User: The target is the WxL domain-containing protein from Lactiplantibacillus plantarum.

Target sequence: MDQAPGVSFGTEKITNDSKTYDAKNVTGDLKVTNPGNTDGWLVQVKGSKFMNADDTRELRGAALTFAQVNATADDANNISKAKAYKVDITDQNQIIMDAEANEGIGKFTSKYATNEVSLLIPAGNAAGAYTSTLTWTLGNAPS

Starting nanobody, numbered sequentially along the chain: DVQLVESGGGLVQPGGSLRLSCAASESISFKYFMAWYRQGPGEQRELVAVIFGKGYTEYADSVKGRFTISRDNAKNMVYLLMSNLRPEDTAVYYCNRGQAPPWGQGTQVTVSS

Folding the sequences together gives this model.
């Protein structure tokens, strides 16, 4: 896995009402390079709880969602395919991108626009800065 | 479209074992990785285990060392052997080739004393 996206929601004000926010920034793309594995591969993602800087407060009930996008070959003439999926991030791995046997050969990219990554923040959370760590794992990839 | 039918669930005591089966309506050759998922009460569906055509496997951290996925391509079957079961393993279990609909009806596993 060559790259995974970073996401921030910027300076959006946390309110007393539940609200869903689009990302302010998405840095980088989800990129996979498969030089020749014909057995297929998969990318999993999970996320930690959103915690404040000193790890004393959780952003409770927060729900981070990656919309379904296209997993596109970097070379437009590449005849093999990959798929990407909508993912509601949890602390358990979810498949976000994969390729079947004899597919996904070469370089593949899923690009996420800011309106394709969202964060639901339920009412009743304290204002402040919170972060979550996303862990991205590429399975069945040759080095 | 491949139809997948899950079976083998049941009521079992903590520490017990079950073997789940997934029957495919057509060949699930080396072309497809196969997976088991589960969904507990009030929870989102989570990936439990994956097996690729050449035998590579991955497991969720919560089941490593206790669950074993296997496949029999000649019979179009995928299995999940579950051992040392715990109450938190209670869920409806689904098999799929990927993460996209359609999902089967699943098979209920209940771990209770």
């Amino acid at each position: 896995m060559d790259q995974a996206p970073g996401v921030s929601f910027g300076t959006e004000k946390i309110t007393n009402d539940s609200k869903t926010y689009d990302a302010k920034n998405v840095t980088g793309d989800l990129k996979v390079t498969n030089p020749g594995n014909t057995d297929g591969w998969l990318v999993q993602v999970k996320g930690s709880k959103f915690m404040n800087a000193d790890d004393t407060r959780e952003l409770r009930g927060a729900a981070l969602t990656f919309a379904q996008v296209n997993a596109t070959a970097d070379d437009a003439n590449n005849i093999s395919k990959a798929k990407a999926y909508k993912v509601d991030i949890t602390d358990q791995n979810q498949i976000i991108m994969d390729a079947e046997a004899n597919e996904g050969i070469g370089k593949f990219t899923s690009k996420y626009a800011t309106n394709e990554v969202s964060l639901l923040i339920p009412a009743g959370n304290a204002a402040g800065a919170y972060t979550s760590t996303l862990t991205w794992t590429l399975g069945n990839a040759p080095s | 479209d491949v139809q997948l039918v899950e079976s083998g669930g049941g009521l079992v005591q903590p520490g017990g074992s079950l073997r789940l089966s997934c029957a495919a309506s057509e060949s699930i050759s080396f072309k497809y990785f196969m997976a088991w998922y589960r969904q507990g009460p009030g929870e989102q569906r989570e990936l439990v285990a994956v097996i690729f055509g050449k035998g590579y496997t991955e497991y969720a951290d919560s089941v490593k060392g206790r669950f074993t996925i296997s496949r029999d391509n000649a019979k179009n079957m995928v299995y999940l052997l579950m051992s040392n079961l715990r109450p938190e393993d209670t869920a409806v279990y689904y098999c799929n080739r990927g993460q996209a609909p359609p999902w089967g009806q699943g098979t209920q596993v209940t771990v209770s004393s």

Expert: Every structure and outcome here comes from a computed prediction of the interface, not from a measurement.

User: What do Tyr32Asp in CDR1 and Phe52Val in CDR2 do?

Expert: Tyr32 rests against target Glu100, while Phe52 covers a target patch made of Asp39, Gly40, Trp41, Leu42 and Asn140. The variant ranks far worse than the start, which remains the working design. It has no reliable pose, but losing two rings probably removes contact surface, and Asp32 may repel Glu100.

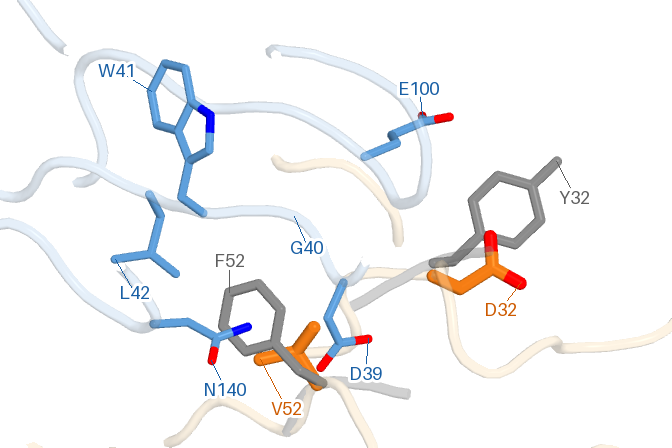
Phe52Val and Tyr32Asp on the earlier pose near target Trp41, Leu42 and Glu100, with old side chains gray, new ones orange and target residues blue. Each close-up shows one of several predicted models, with close polar atoms joined by dashes; the text goes by what most predictions agree on, which may be fewer bonds.

User: What about Phe30Leu with Phe52Tyr?

Expert: Phe30, in CDR1, only grazes target Ala101, and Phe52 lies on the patch around target Trp41. This pair comes out behind in the prediction. Its placement is uncertain, so I can only suggest that tyrosine's hydroxyl is awkward to bury or that Leu30 supports its loop less well.

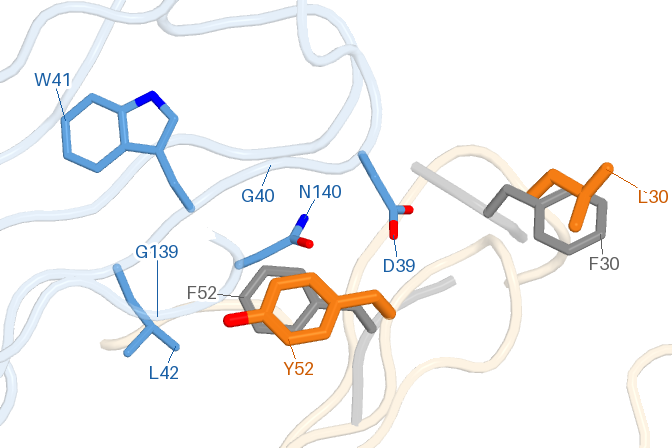
Phe52Tyr and Phe30Leu with target Asp39 to Leu42, Gly139 and Asn140.

User: And Phe33Asp with Lys54Arg?

Expert: Phe33, in CDR1, contacts target Leu42, Ile95 and Asp98; Lys54, in CDR2, hydrogen-bonds to target Thr38 and Asp39. The modelled interaction gets much weaker, with no dependable pose. Arginine keeps the positive charge, so the likelier problem is an aspartate facing two hydrophobic side chains and another acid.

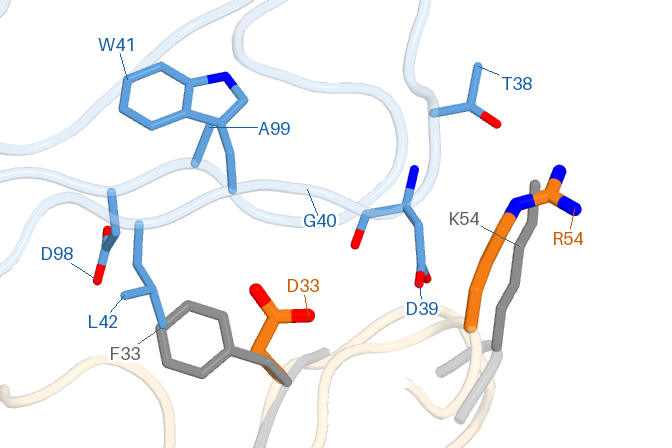
Phe33Asp and Lys54Arg on the earlier pose near target Thr38, Asp39, Leu42 and Asp98.

User: How do Val50Thr and Phe52Ser fare?

Expert: Both original CDR2 residues touch target Leu42, with Phe52 extending over its neighbours. The edits are expected to reduce affinity greatly. The new contacts are unresolved, but two small polar side chains plausibly make a poor cover for that leucine.

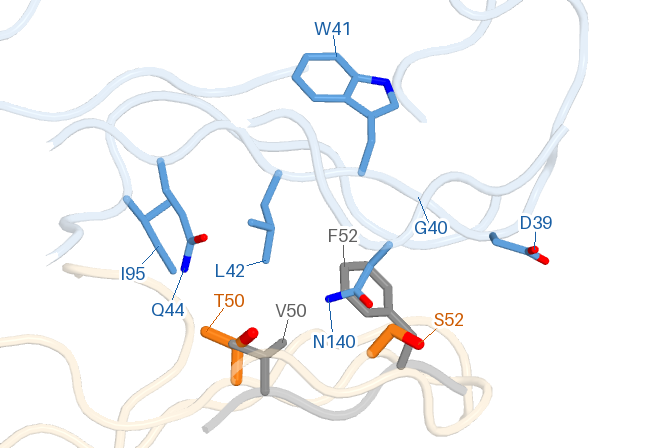
Phe52Ser and Val50Thr with target Trp41, Leu42 and Ile95.

User: What happens with Lys31Tyr and Gly53Phe?

Expert: Both positions make backbone hydrogen bonds, Lys31 in CDR1 to target Ala101 and Gly53 in CDR2 to target Asp39. The variant comes out far behind in the prediction and cannot be placed reliably. A ring replacing glycine may crowd the target loop or restrict how CDR2 bends, though Tyr31 could contribute.

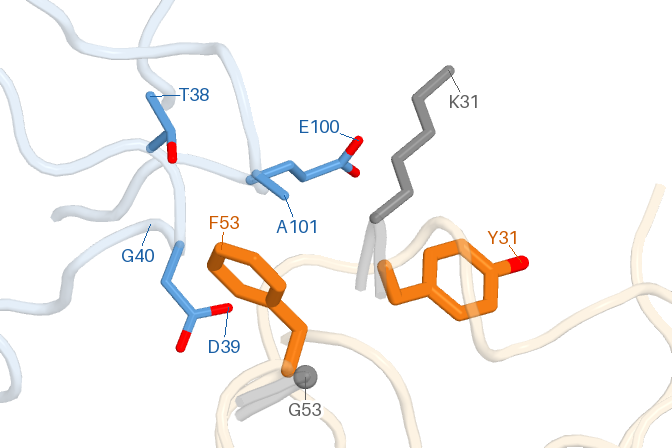
Lys31Tyr and Gly53Phe on the earlier pose near target Asp39 and Ala101.

User: Suppose Phe30Leu is paired with Phe52Ile?

Expert: These again alter the light contact with target Ala101 and the broad one around target Trp41. The pair is predicted to be very harmful. No trustworthy pose emerges; isoleucine is hydrophobic, but its branched shape may fit the patch less well than a flat ring.

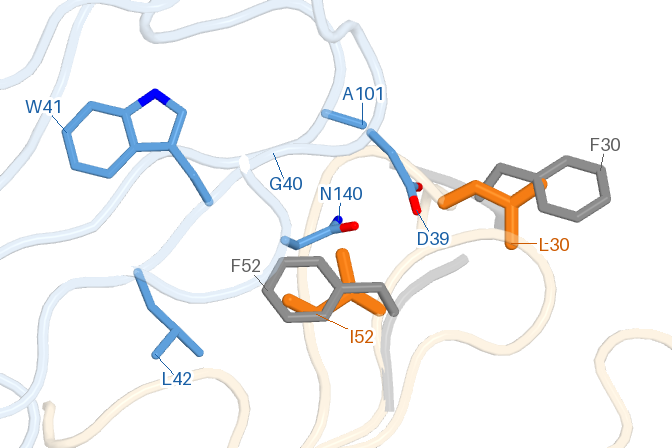
Phe52Ile and Phe30Leu on the earlier pose near target Trp41, Leu42 and Ala101.

User: What about Met34Ile with Phe52Ala?

Expert: Met34, in CDR1, has no consistent target contact, whereas Phe52 spans the Trp41 patch. The variant ranks worse, so the working design is still the start. The pose is unclear, and the cause could be the missing ring, altered packing within the nanobody, or both.

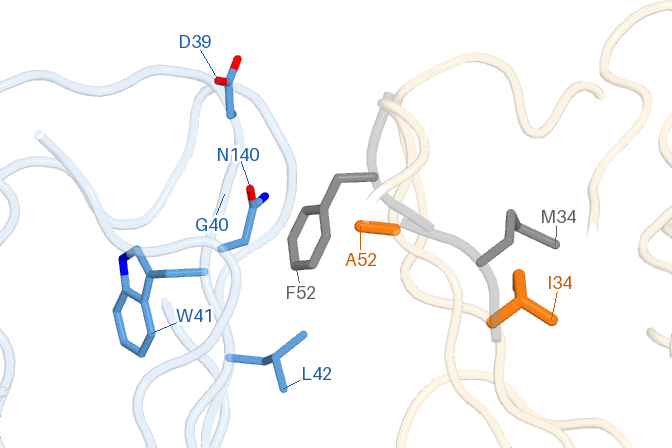
Phe52Ala and Met34Ile with target Asp39 to Leu42 and Asn140.

User: And Gly53Asp with Ala100Phe?

Expert: Gly53 bonds through its backbone to target Asp39, and Ala100, in CDR3, brushes target Tyr85. The modelled interaction gets far weaker and gives no clear arrangement. Asp53 might repel Asp39 or strain the loop, and Phe100 may be a poor fit beside Tyr85.

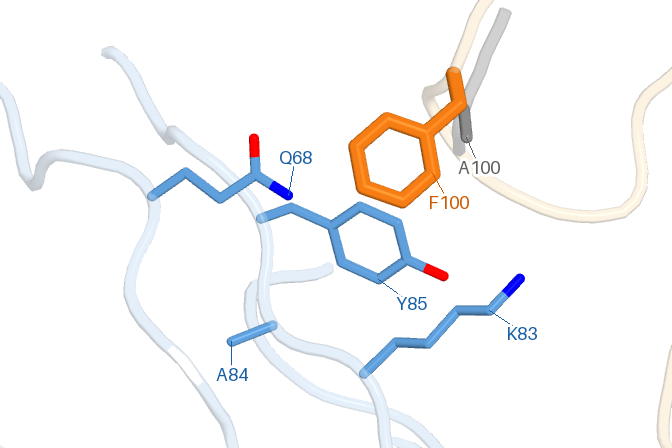
Ala100Phe on the earlier pose near target Lys83 and Tyr85.

User: What do Phe30Tyr and Gln99Asn do?

Expert: Phe30 grazes target Ala101. Gln99, in CDR3, lies against target Tyr85 and Ile95 and hydrogen-bonds to the Ile95 backbone. This variant ranks better and becomes the working design.

Tyr30 still only grazes Ala101, while Asn99 keeps the Tyr85 contact and the hydrogen bond. The binder's framework Gln44 also gains a contact with target Thr90. The shorter amide may seat CDR3 more comfortably on the target strand, but these small changes do not clearly explain the gain.

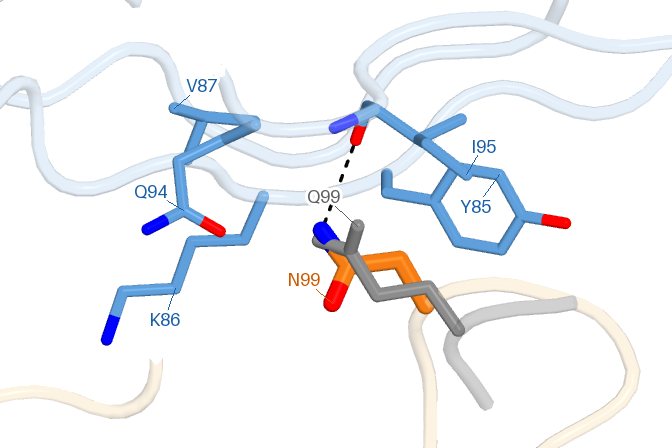
Gln99Asn with target Tyr85, Gln94 and Ile95.

User: From there, what about Phe52Ala with Ala100Arg?

Expert: Phe52 covers the Trp41 patch, and Ala100 now rests on target Tyr85. The pair is expected to enhance affinity greatly, and both edits are carried forward.

Arg100 contacts target Lys83 as well as Tyr85. Ala52 scarcely reaches target Asn140, but binder Phe33 picks up target Gly40, Trp41 and Leu42 while leaving Ile95 and Asp98. Binder Lys54 loses its backbone bond to target Asp39. Arginine's reach probably adds useful surface while Phe33 partly fills the vacated space, so this does not show that alanine itself helps.

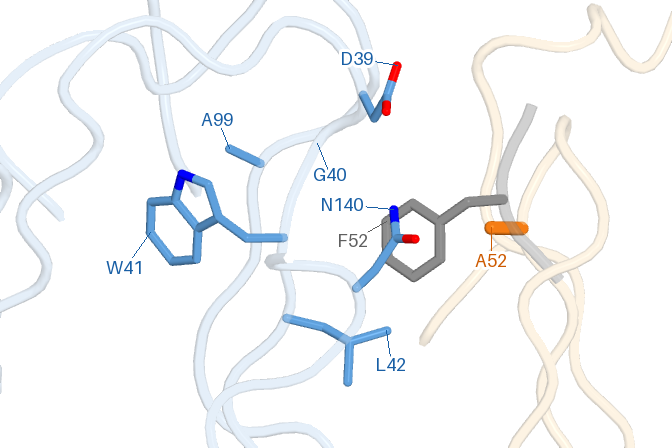
Phe52Ala with target Asp39 to Leu42, Ala99 and Asn140.

User: How do Tyr32Phe and Arg100Trp compare?

Expert: Tyr32 touches target Glu100, and binder Arg100 lies along target Lys83 and Tyr85. The variant ranks far worse than the working design, with no reliable pose. Tryptophan lacks arginine's charge and flexibility, which may matter near the target's acidic residues, though the lost tyrosine hydroxyl could also count.

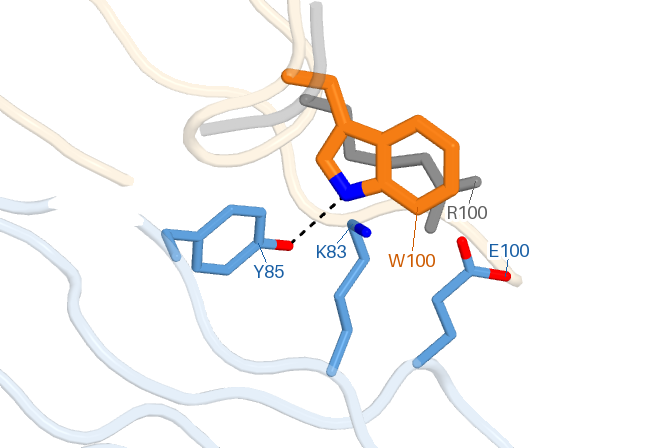
Arg100Trp with target Lys83, Tyr85 and Glu100.

User: What happens with Tyr56Asn and Glu58Lys in CDR2?

Expert: Tyr56 lies on target Gly139 and Asn140, and Glu58 hydrogen-bonds to target Gln44. Together the edits are predicted to be harmful. Asn56 makes a hydrogen bond to Asn140, but Lys58 only skims target Gln44 and Thr137. Binder Phe33 and Asn99 also lose packing against target Glu100 and Ile95, respectively. The new bond seems too little to replace the ring's surface and the other lost contacts.

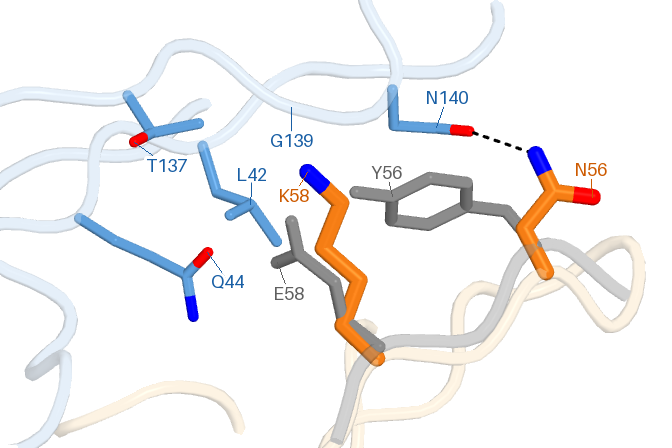
Glu58Lys and Tyr56Asn with target Gln44, Thr137, Gly139 and Asn140.

User: And Ala52Phe with Glu58Ala?

Expert: Ala52 hardly meets target Asn140, while Glu58 has its bond to target Gln44. This variant comes out ahead in the prediction and becomes the working design.

Phe52 regains the whole patch, and binder Phe33 returns to target Ile95 and Asp98, leaving Gly40, Trp41 and Glu100. Ala58 makes no lasting contact, while binder Gln44 gains a hydrogen bond to the backbone of target Asp88. Two rings probably cover this surface better than one, and the Glu58 bond appears dispensable in this setting.

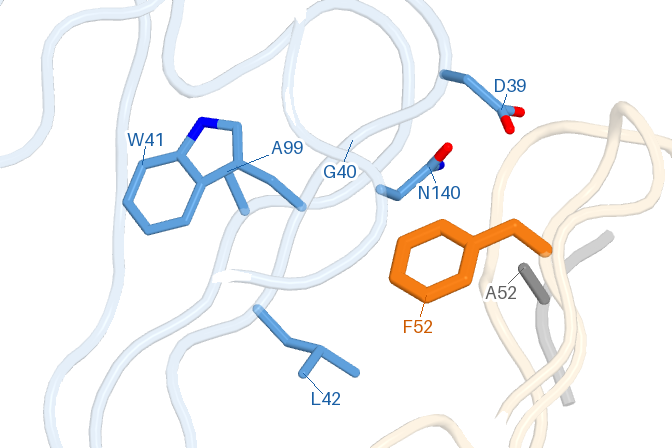
Ala52Phe with target Asp39 to Leu42, Ala99 and Asn140.

User: What do Tyr56Thr and Arg97Lys do?

Expert: Tyr56 covers target Gly139 and Asn140, and Arg97, in CDR3, forms a salt bridge with target Glu100. The modelled interaction gets much weaker.

Thr56 reaches only Asn140, and Lys97 has no stable partner. Binder Gln44 and Asn99 lose their bonds to the target backbone, and Arg100 leaves target Lys83. Lysine may lack the reach and geometry for the salt bridge despite its charge, while threonine offers less surface than a ring.

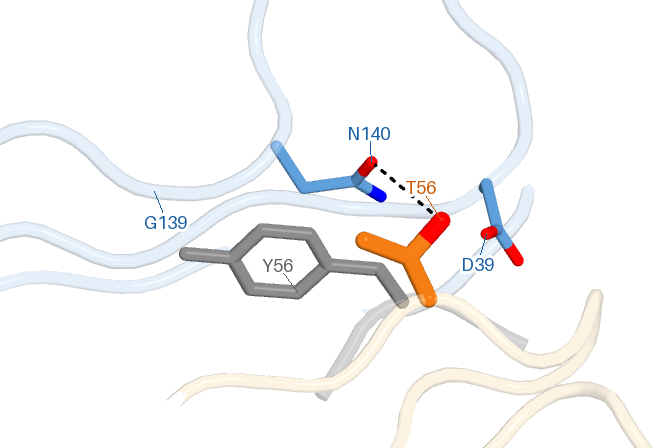
Tyr56Thr with target Asp39, Gly139 and Asn140.

User: What about Phe52Met with Ala58Asp?

Expert: Phe52 spans the Trp41 patch, and Ala58 has no regular target partner. The edits are expected to reduce affinity sharply.

Met52 keeps target Gly40, Trp41 and Leu42 but misses Asp39 and Asn140, and Asp58 just brushes target Gln44. Binder Phe33 gains a backbone bond to target Glu100, but Tyr32 loses its contact there, Val50 leaves target Leu42, and binder Gln44 loses its bond to target Asp88. Narrower coverage by methionine and a poorly paired charge at 58 may both unsettle the fit.

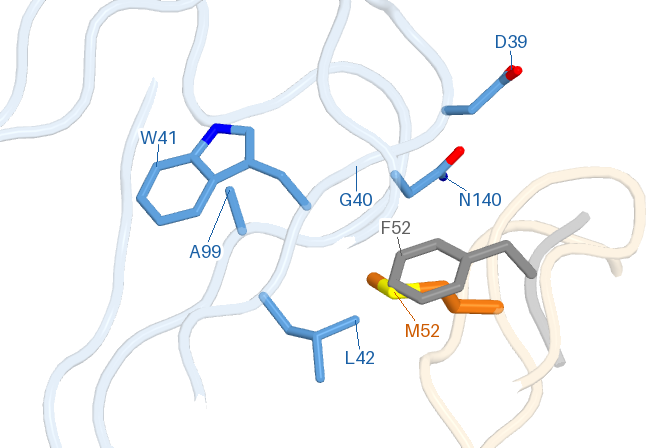
Phe52Met with target Asp39 to Leu42, Ala99 and Asn140.

User: How do Tyr32Arg and Gly53Val fare?

Expert: Tyr32 rests on target Glu100, and Gly53 has its backbone bond to target Asp39. The variant comes out far behind in the prediction.

Arg32 keeps the Glu100 contact and adds a salt bridge to target Asp98. Val53, however, loses the bond and only grazes Asp39, and binder Gln44 loses its bond to target Asp88. Every variant replacing Gly53 ranks far worse, which suggests the loop needs glycine, although each carries a second edit.

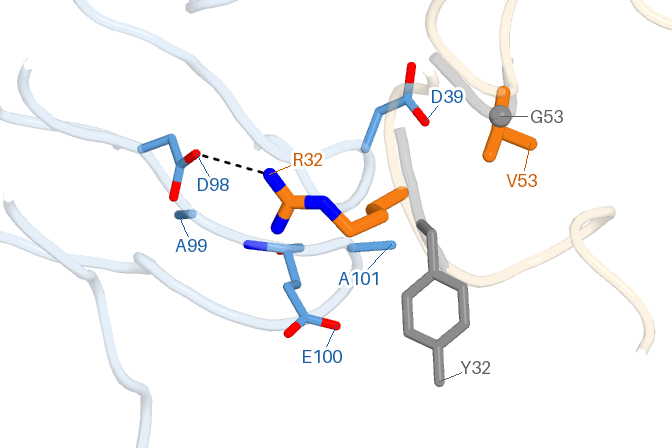
Tyr32Arg and Gly53Val with target Asp39, Asp98 and Glu100.

User: Which design is best overall, and what does this target want from a binder?

Expert: The best carries Phe30Tyr, Glu58Ala, Gln99Asn and Ala100Arg. It ranks far better than the start and has a confidently predicted interface.

Its sequence: DVQLVESGGGLVQPGGSLRLSCAASESISYKYFMAWYRQGPGEQRELVAVIFGKGYTAYADSVKGRFTISRDNAKNMVYLLMSNLRPEDTAVYYCNRGNRPPWGQGTQVTVSS

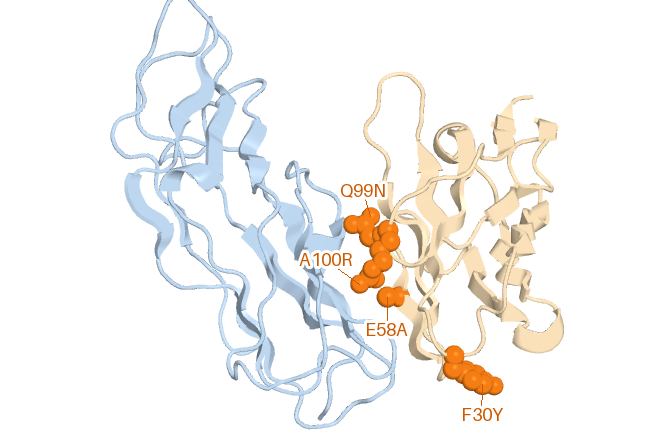
The whole final complex, with the target pale blue, the binder pale orange and side chains that differ from the start as orange spheres.

The predictions favor a hydrophobic centre, with binder Phe33, Leu47, Val50 and Phe52 covering the area around target Leu42 and Ile95. Phenylalanine looks best at 52, though alanine is tolerated alongside Arg100. Nearby, they favor Gly53 and Lys54 for hydrogen bonds to the target's Thr38 and Asp39 loop, and tyrosines at 32 and 56 against target Glu100 and Asn140.

In CDR3, they favor a short amide at 99 bonding to the target's Ile95 backbone, and arginines at 97 and 100. Both arginines form salt bridges with target Glu100 in the best design, and Arg100 also pairs with Asp98 while lying against Lys83 and Tyr85.

They argue against any side chain at 53, aspartate at 32 or 33, small polar residues at 56, lysine at 97 and aromatics at 100. Even similar-looking replacements for Phe52, such as tyrosine or methionine, appear risky. Because the edits all come in pairs, each single-position preference remains an inference.